The target is a DUF739 family protein from an unclassified Turicibacter.

Target sequence: MNKNKLKGKIVECGFTYKKMANFLGVSETTFTAKINGKTKFSIDEAKELSSRLCLNEDEILKIFFDKKLAKTQ

Starting antibody Fv, numbered sequentially along each chain: VH: QVQLQQWGAGLLKPSETLSLTCAVYGGSFTRQRWSWIRQPPGKGLEWIGEIYAHGSTDYNPSLKSRVTISVDTSKNQFSLKLSSVTAADTAVYYCARWSLIDYNQKMANWGQGTLVTVSS VL: DVVMTQSPLSLPVTPGEPASISCRSSQSLLPRATQLFLDWYLQKPGQSPQLLIYLVSNRYSGVPDRFSGSGSGTDFTLKISRVEAEDVGVYYCMQEFPTSLTFGQGTKVEIK

Predicted starting complex, target first:
Amino acid sequence: MNKNKLKGKIVECGFTYKKMANFLGVSETTFTAKINGKTKFSIDEAKELSSRLCLNEDEILKIFFDKKLAKTQ
Amino acid sequence: QVQLQQWGAGLLKPSETLSLTCAVYGGSFTRQRWSWIRQPPGKGLEWIGEIYAHGSTDYNPSLKSRVTISVDTSKNQFSLKLSSVTAADTAVYYCARWSLIDYNQKMANWGQGTLVTVSS
Amino acid sequence: DVVMTQSPLSLPVTPGEPASISCRSSQSLLPRATQLFLDWYLQKPGQSPQLLIYLVSNRYSGVPDRFSGSGSGTDFTLKISRVEAEDVGVYYCMQEFPTSLTFGQGTKVEIK
């Protein structure tokens, strides 16, 4: 996961970590651990983030997947 | 199908606290998100605030100092308290539950509405 | 802090004819998420609001295909291709902002 690009999208969209945590149904502490790469986002959490941040397919691949790995999936 | 039923006192005096409860029937595995919305007679809809199952809240900034929304997950209920009411708080109050649609939550389920009148 | 403005506020219609309702945000809220989280609700007389359109253009389950939504940026439109008597009521746009939700003031659709 590209944490800096994800953090950049959250700031660009004007969301707070509190609001993003609420969308995922987790505490802000749990979200902070995930956004800093200490724990993983689940597939469902990544889908929710992608929808709320209006990520296109290229952005999803760059943030949550290596572009090379996306071709093998 | 999810259904919402709401209740609470319909007549208040100025300075009293409005208190409403909404019960949710019909379970869901989705993340829980609930809202209160009000509508003054003959006027439009105003969002009051929301709560998630884990207790986190967001409130309309214009009402935030007077609003408390709480949830009782053991009863599948959530409630609204609005303190220091005036005649301007006379409205039909709705509860609403957010449904998950393609990973987006939308206010798809609404309660029947409760008219709350604040005497002038 | 952002106002959603609907036009017109009153829309008398003849059954069978098309209708169009505009919703405009008072400022361009960029990010893209704000532009995409626009919903339309219908409140029929004596009823609670019901969801019609979500994410600008998606019809909610059971909503007839004569309803369509479009728009981007600050300007959004709900169209009814062929108005029916059961379509009377007040239509609201609603946009989710990062920390709040705002409804438009409503458009009353009625048979003339």

All structures and binding effects here are computed and would need confirming by experiment.

Problem: Heavy Y52 rests against target N22, and light F37 against target R52. With heavy Y52->R + light F37->T, is the predicted complex more or less stable?

Solution: Less stable, with no reliable pose. Both aromatic rings are gone, and the new arginine may be unwelcome near target K19. The starting design remains the incumbent, the best so far.

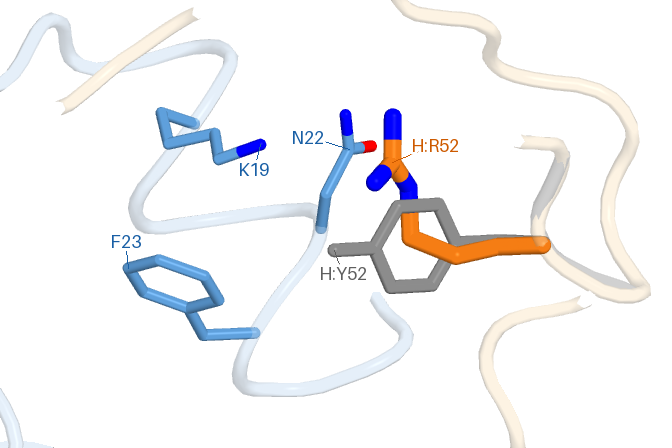
Heavy Y52->R overlaid on the earlier pose near target K19, N22 and F23, with the old side chain gray, the new one orange and target residues blue. These views use one predicted model apiece and draw its polar contacts as dashes; a bond that most other predictions lack is treated as absent in the text.

Problem: Heavy S56 hydrogen-bonds to target N22, while light P31 grazes target E12, C13 and G14. Is heavy S56->Q + light P31->N predicted to bind better, worse or the same?

Solution: Worse, and its placement is uncertain. Glutamine may be too long here, or the light loop may miss proline's rigidity.

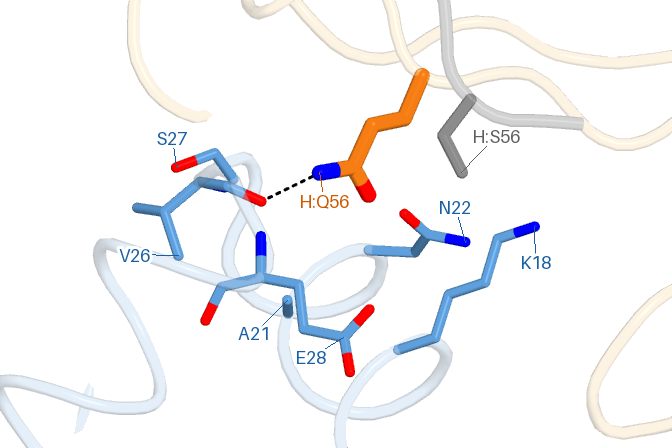
Heavy S56->Q near target K18, A21 and N22.

Problem: Would heavy S56->G + light Y60->F be expected to outcompete the incumbent? The serine bonds to target N22; the tyrosine has no lasting target contact.

Solution: Yes, plausibly, and it becomes the incumbent. Glycine only brushes N22 and the phenylalanine stays off the target. Elsewhere, heavy D58 packs against target K19, and hydrogen bonds form from heavy R31 to the target L24 backbone and from heavy Q105 to target E48. A smaller residue at heavy 56 may let the loops settle, though neither mutation is tested alone.

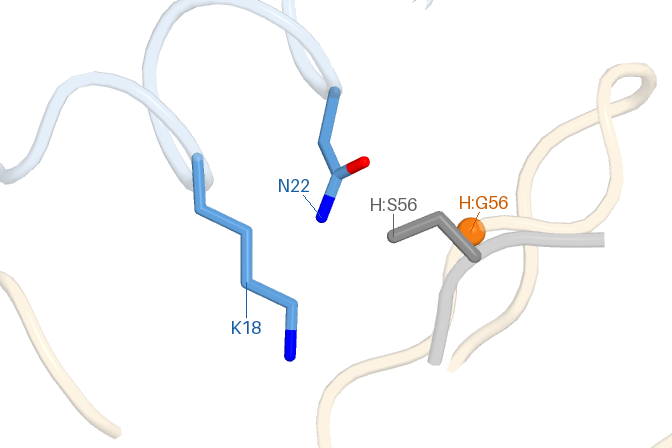
Heavy S56->G beside target K18 and N22.

Problem: Heavy Y52 leans on target N22, and heavy N104 hydrogen-bonds to target S51. Does heavy Y52->F + heavy N104->V help or hurt predicted binding?

Solution: It hurts. Phenylalanine contacts target N22 and F23, but valine only skims target S51 and R52, and heavy R31 loses its bonds to target L24 and E48. Either missing polar group could be responsible.

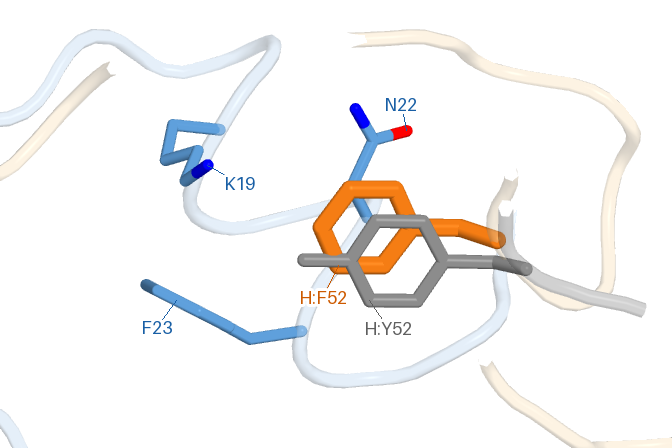
Heavy Y52->F beside target K19, N22 and F23.

Problem: Heavy Q105 hydrogen-bonds to target E48 and the F23 backbone, and light L36 sits against target C54. Does heavy Q105->R + light L36->Y bring stronger predicted binding?

Solution: No, it weakens. Arginine forms a salt bridge with E48, but gives up the backbone bond, and heavy R31 loses its own bridge to E48. Tyrosine leaves C54, where light Q35 steps in. The new bridge seems merely to replace an old one.

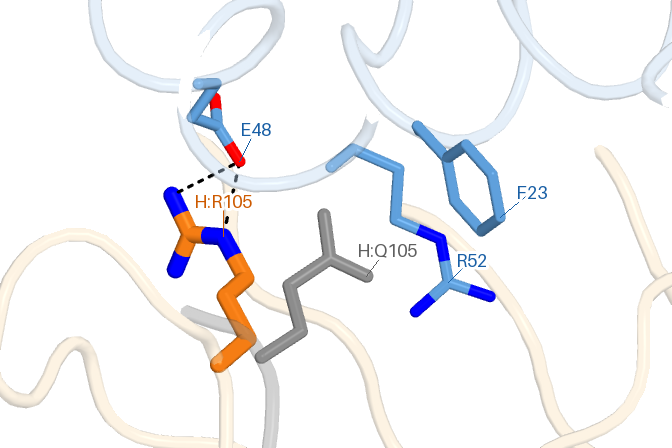
Heavy Q105->R among target F23, E48 and R52.

Problem: Light R32 lies near target K9, pairs with target E59, and both contacts target C54 and bonds to its backbone. Light P98 covers target G14 and F15. Does light R32->Y + light P98->Q leave predicted binding better or worse?

Solution: Far worse, with no dependable pose. Tyrosine cannot keep the salt bridge, and flexible, polar glutamine probably fits poorly where proline lay.

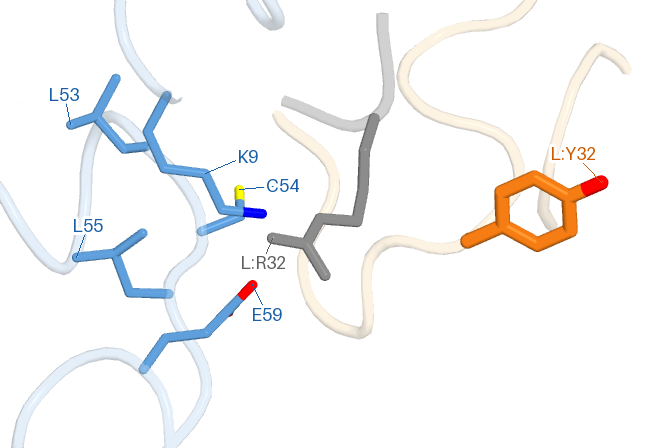
Light R32->Y overlaid on the earlier pose near target K9, C54 and E59.

Problem: Heavy R33 sits near the like charges of target K19 and R52, and light L36 contacts target C54. Would heavy R33->Y + light L36->V make the modelled complex more or less stable?

Solution: Much less stable, and no clear pose emerges. Removing repulsion sounds useful, but the arginine may support neighboring binder residues, or valine may fall short of C54.

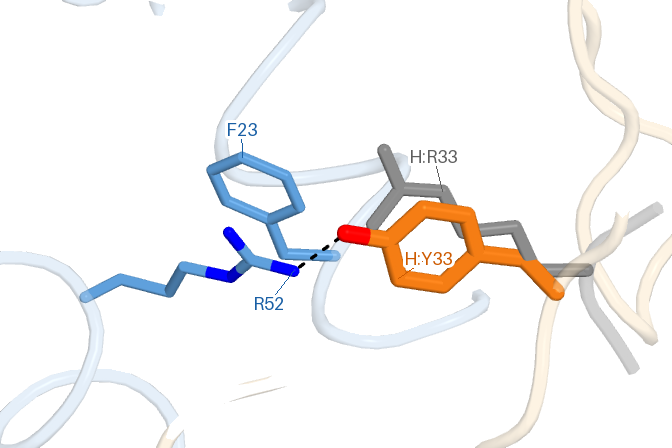
Heavy R33->Y near target F23 and R52.

Problem: Is heavy Y52->D + light A33->Y predicted to be better, worse or the same? The tyrosine meets target N22, and the alanine tucks against target C13.

Solution: Far worse, without a trustworthy pose. Aspartate likely leaves a gap where the ring was, while tyrosine may crowd a space suited to a methyl group.

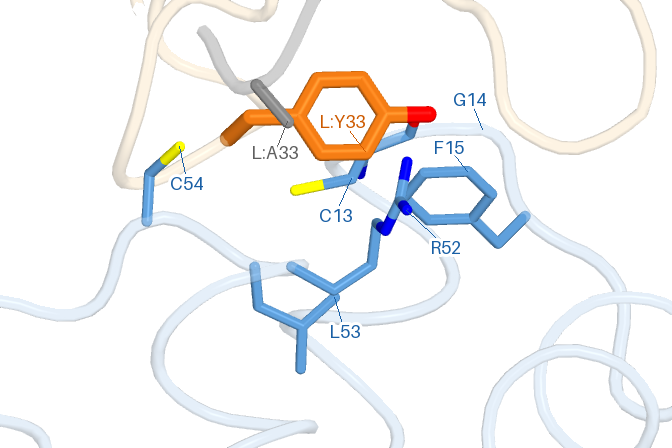
Light A33->Y overlaid on the earlier pose near target C13, L53 and C54.

Problem: Light L36 and F37 both press on target C54, and F37 also on target R52. Would light L36->D + light F37->N be expected to outcompete the incumbent?

Solution: No, it would plausibly lose by a wide margin, and its pose is unresolved. Short polar groups probably cannot replace the hydrophobic cover over the cysteine.

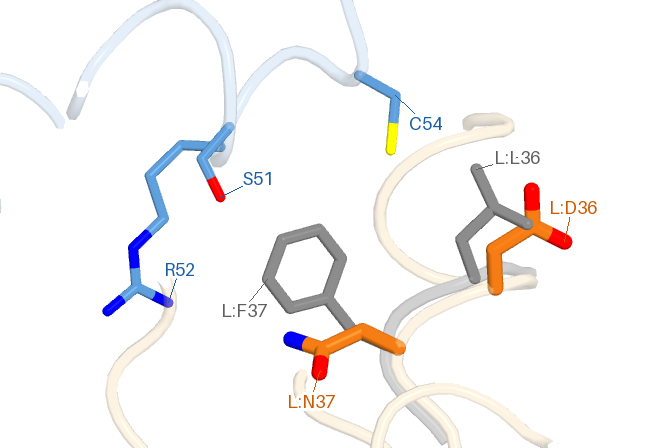
Light L36->D + light F37->N beside target S51, R52 and C54.

Problem: Heavy T57 grazes target K18 and N22, and light E96 forms a salt bridge with target R52. Does heavy T57->V + light E96->L help or hurt in the prediction?

Solution: It hurts badly, leaving no credible pose. Valine keeps threonine's shape, so the likelier cause is R52 losing its acidic partner.

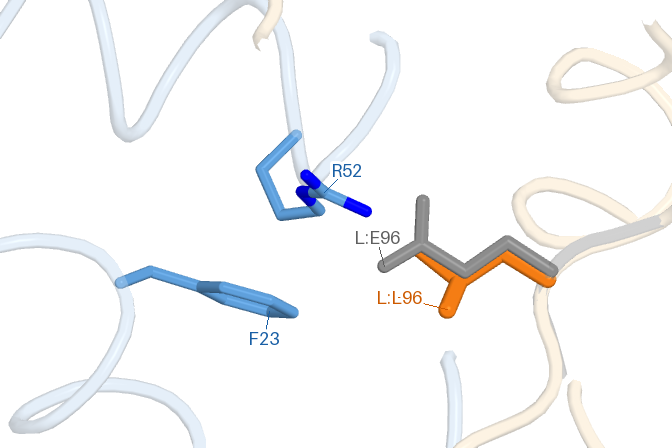
Light E96->L overlaid on the earlier pose near target F23 and R52.

Problem: Light R32 engages target C54 and E59, and light P98 lies on target G14 and F15. Does light R32->K + light P98->F strengthen computed binding?

Solution: No, it weakens sharply, and the pose is uncertain. Lysine keeps the charge but lacks arginine's broad hydrogen-bonding tip, and phenylalanine may be too bulky against G14.

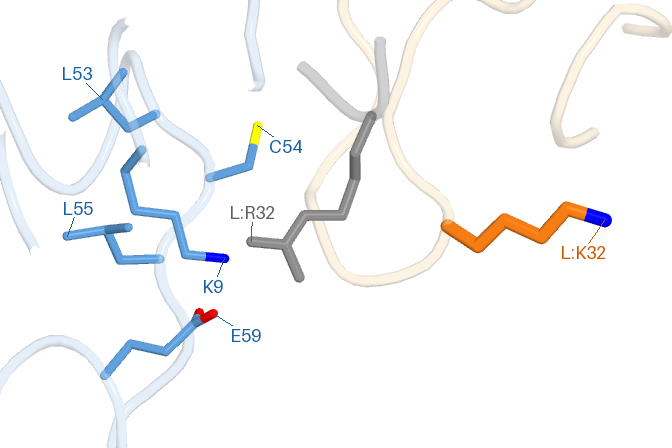
Light R32->K overlaid on the earlier pose near target K9, C54 and E59.

Problem: Does heavy T57->H + light P98->N leave predicted binding better or worse? The threonine skims target K18 and N22; the proline meets target G14 and F15.

Solution: Far worse, with no settled pose. Proline is lost again, this time with light R32 intact, which suggests its ring matters, though histidine may contribute.

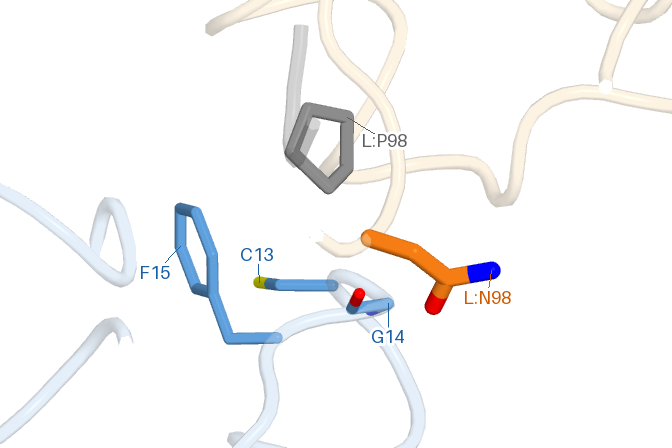
Light P98->N beside target C13, G14 and F15.

Problem: Heavy Y103 bonds to target D44 and lies along D44 and K47, while light P31 contacts target C13. With heavy Y103->S + light P31->K, is the complex predicted to be more or less stable?

Solution: Less stable. Serine just brushes target E48 and S51, and lysine target E12 through G14. Heavy R31 and Q105 also lose their bonds to the target backbone. Serine keeps a hydroxyl but apparently lacks the reach to use it on D44.

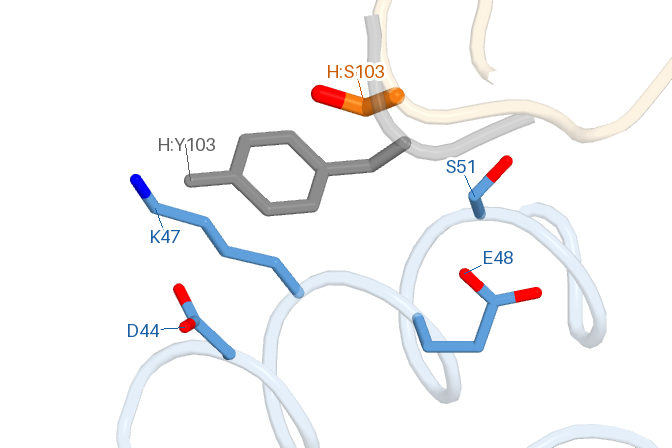
Heavy Y103->S near target D44, K47, E48 and S51.

Problem: Light R32 pairs with target E59, and light E96 with target R52. Is light R32->T + light E96->Q expected to bind better, worse or the same?

Solution: Far worse, and it cannot be placed reliably. Neither salt bridge can survive, and glutamine's resemblance to glutamate seems insufficient without the charge.

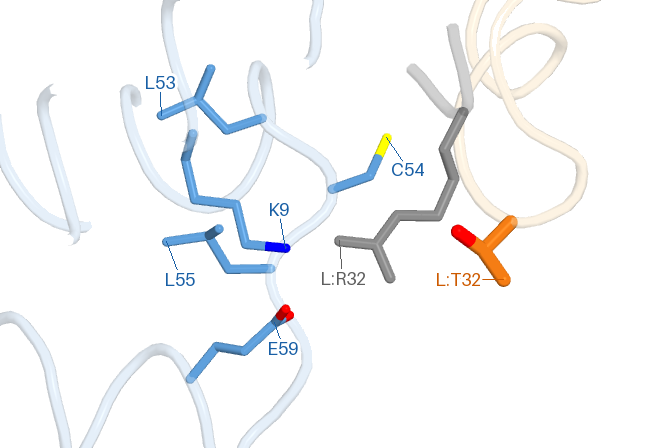
Light R32->T overlaid on the earlier pose near target K9, C54 and E59.

Problem: Heavy H54 bonds to target N22 and rests on N22 and V26; heavy N104 bonds to target S51. Would heavy H54->N + heavy N104->V outcompete the incumbent in the prediction?

Solution: Yes, plausibly by a wide margin, and it becomes the incumbent. Asparagine keeps the N22 contacts and adds a bond to the V26 backbone, probably because its compact amide fits both partners. Valine hardly meets S51. Heavy L100 now packs against target E48 and light A33 against target L53, while heavy R33 and light R32 move clear of the like charges on target R52 and K9, respectively. The same valine lost alongside heavy Y52->F, so its partner matters, but neither mutation here is isolated.

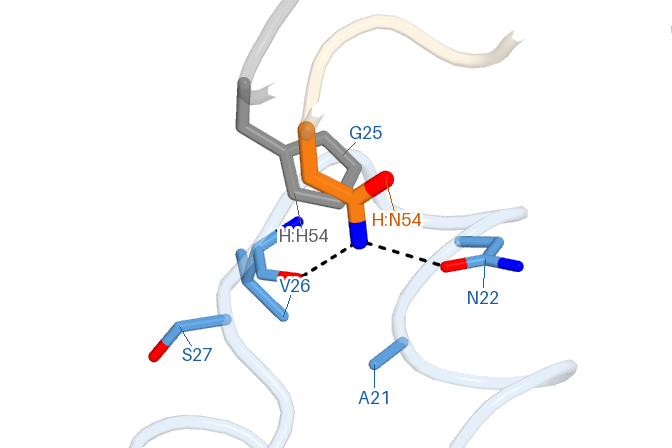
Heavy H54->N beside target N22, G25 and V26.

Problem: Heavy N54 bonds to target N22 and the V26 backbone, while heavy K106 makes no persistent target contact. Does heavy N54->L + heavy K106->R help or hurt modelled binding?

Solution: It hurts greatly. The pose shifts, putting leucine against target L24, D44, E45 and E48, and heavy E50 loses its salt bridge with target K19. The new arginine stays off the target. Leucine's side chain cannot hydrogen-bond, which likely unmoors the loop.

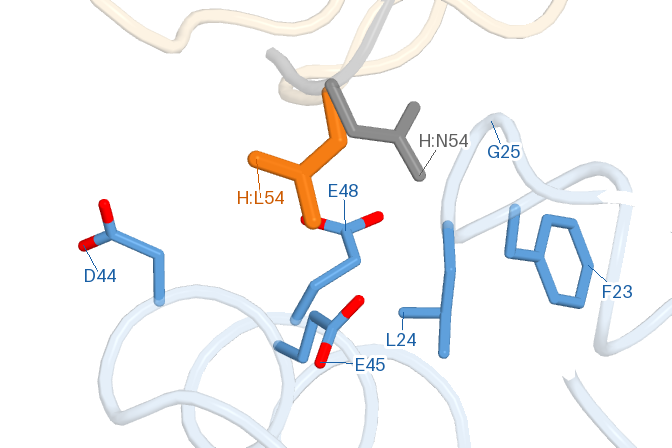
Heavy N54->L near target L24, D44, E45 and E48, with the old binder overlaid on the new pose.

Problem: Heavy E50 pairs with target K19, and light P98 covers target G14 and F15. Does heavy E50->Y + light P98->I give stronger predicted binding?

Solution: No, much weaker, with no convincing pose. K19 loses an acidic partner, and isoleucine, though hydrophobic, probably cannot hold the loop as proline does.

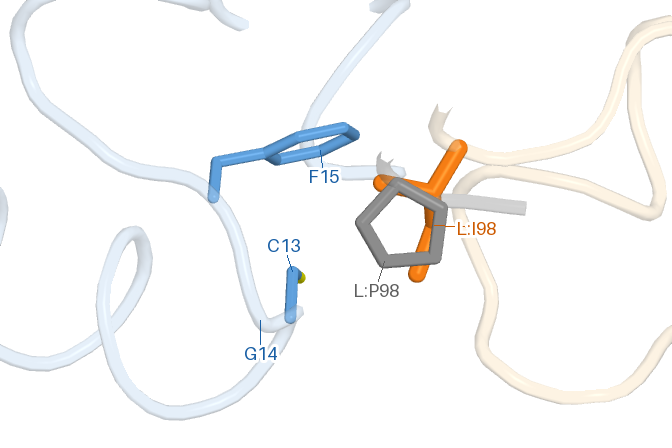
Light P98->I beside target C13, G14 and F15.

Problem: Heavy N54 bonds to target N22 and V26, and light R32 now simply rests on target C54. Does heavy N54->M + light R32->Y leave predicted binding better or worse?

Solution: Far worse, and the pose is undetermined. Like leucine, methionine cannot supply the amide's bonds, and tyrosine may also fit poorly beside C54.

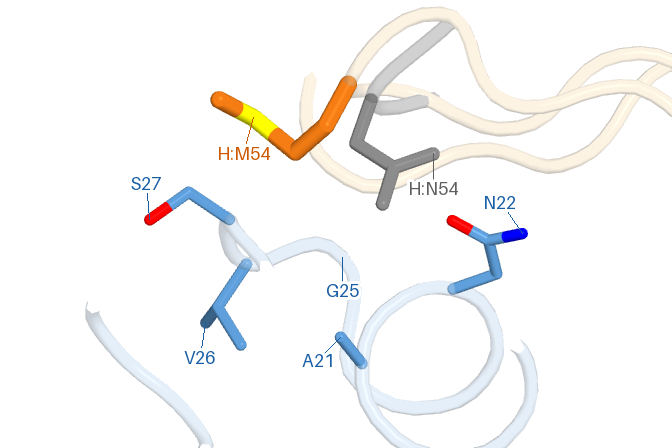
Heavy N54->M near target N22, G25 and V26.

The best design carries heavy H54->N + heavy S56->G + heavy N104->V + light Y60->F. It is predicted to bind far better than the start, with a confidently modelled interface.

Final sequence: VH: QVQLQQWGAGLLKPSETLSLTCAVYGGSFTRQRWSWIRQPPGKGLEWIGEIYANGGTDYNPSLKSRVTISVDTSKNQFSLKLSSVTAADTAVYYCARWSLIDYVQKMANWGQGTLVTVSS VL: DVVMTQSPLSLPVTPGEPASISCRSSQSLLPRATQLFLDWYLQKPGQSPQLLIYLVSNRFSGVPDRFSGSGSGTDFTLKISRVEAEDVGVYYCMQEFPTSLTFGQGTKVEIK

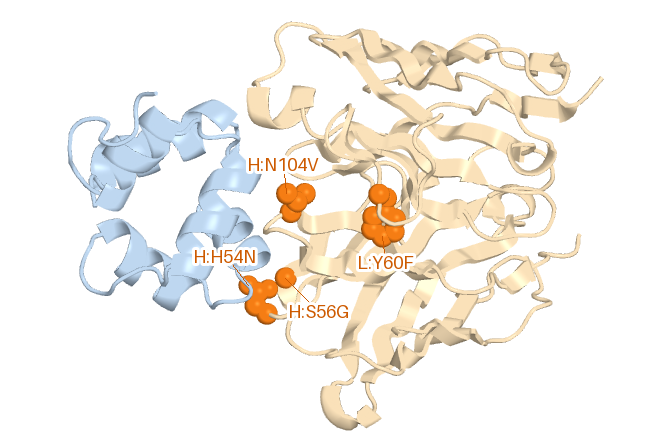
The final complex, with the target pale blue, the binder pale orange and the changed side chains as orange spheres.

Because mutations come in pairs, preferences at single positions are inferences. On the heavy chain, the predictions favor a compact amide at 54 for target N22 and the V26 backbone, with glycine nearby at 56. Acidic E50 and D58 pair with target K19, and Y52 bonds to that lysine while packing against target N22 and F23. Heavy Y103 reaches target D44 and K47, L100 covers target E48, and Q105 bonds to the target F23 backbone.

On the light chain, they favor acidic E96 opposite target R52, with R32, L36 and F37 gathered around target C54. Compact P31 and A33 suit target C13, and P98 suits target G14 and F15. They argue against hydrophobic residues at heavy 54, polar ones at light 36 and 37, replacing light R32 or either proline, and neutralizing the acids that face target K19 and R52.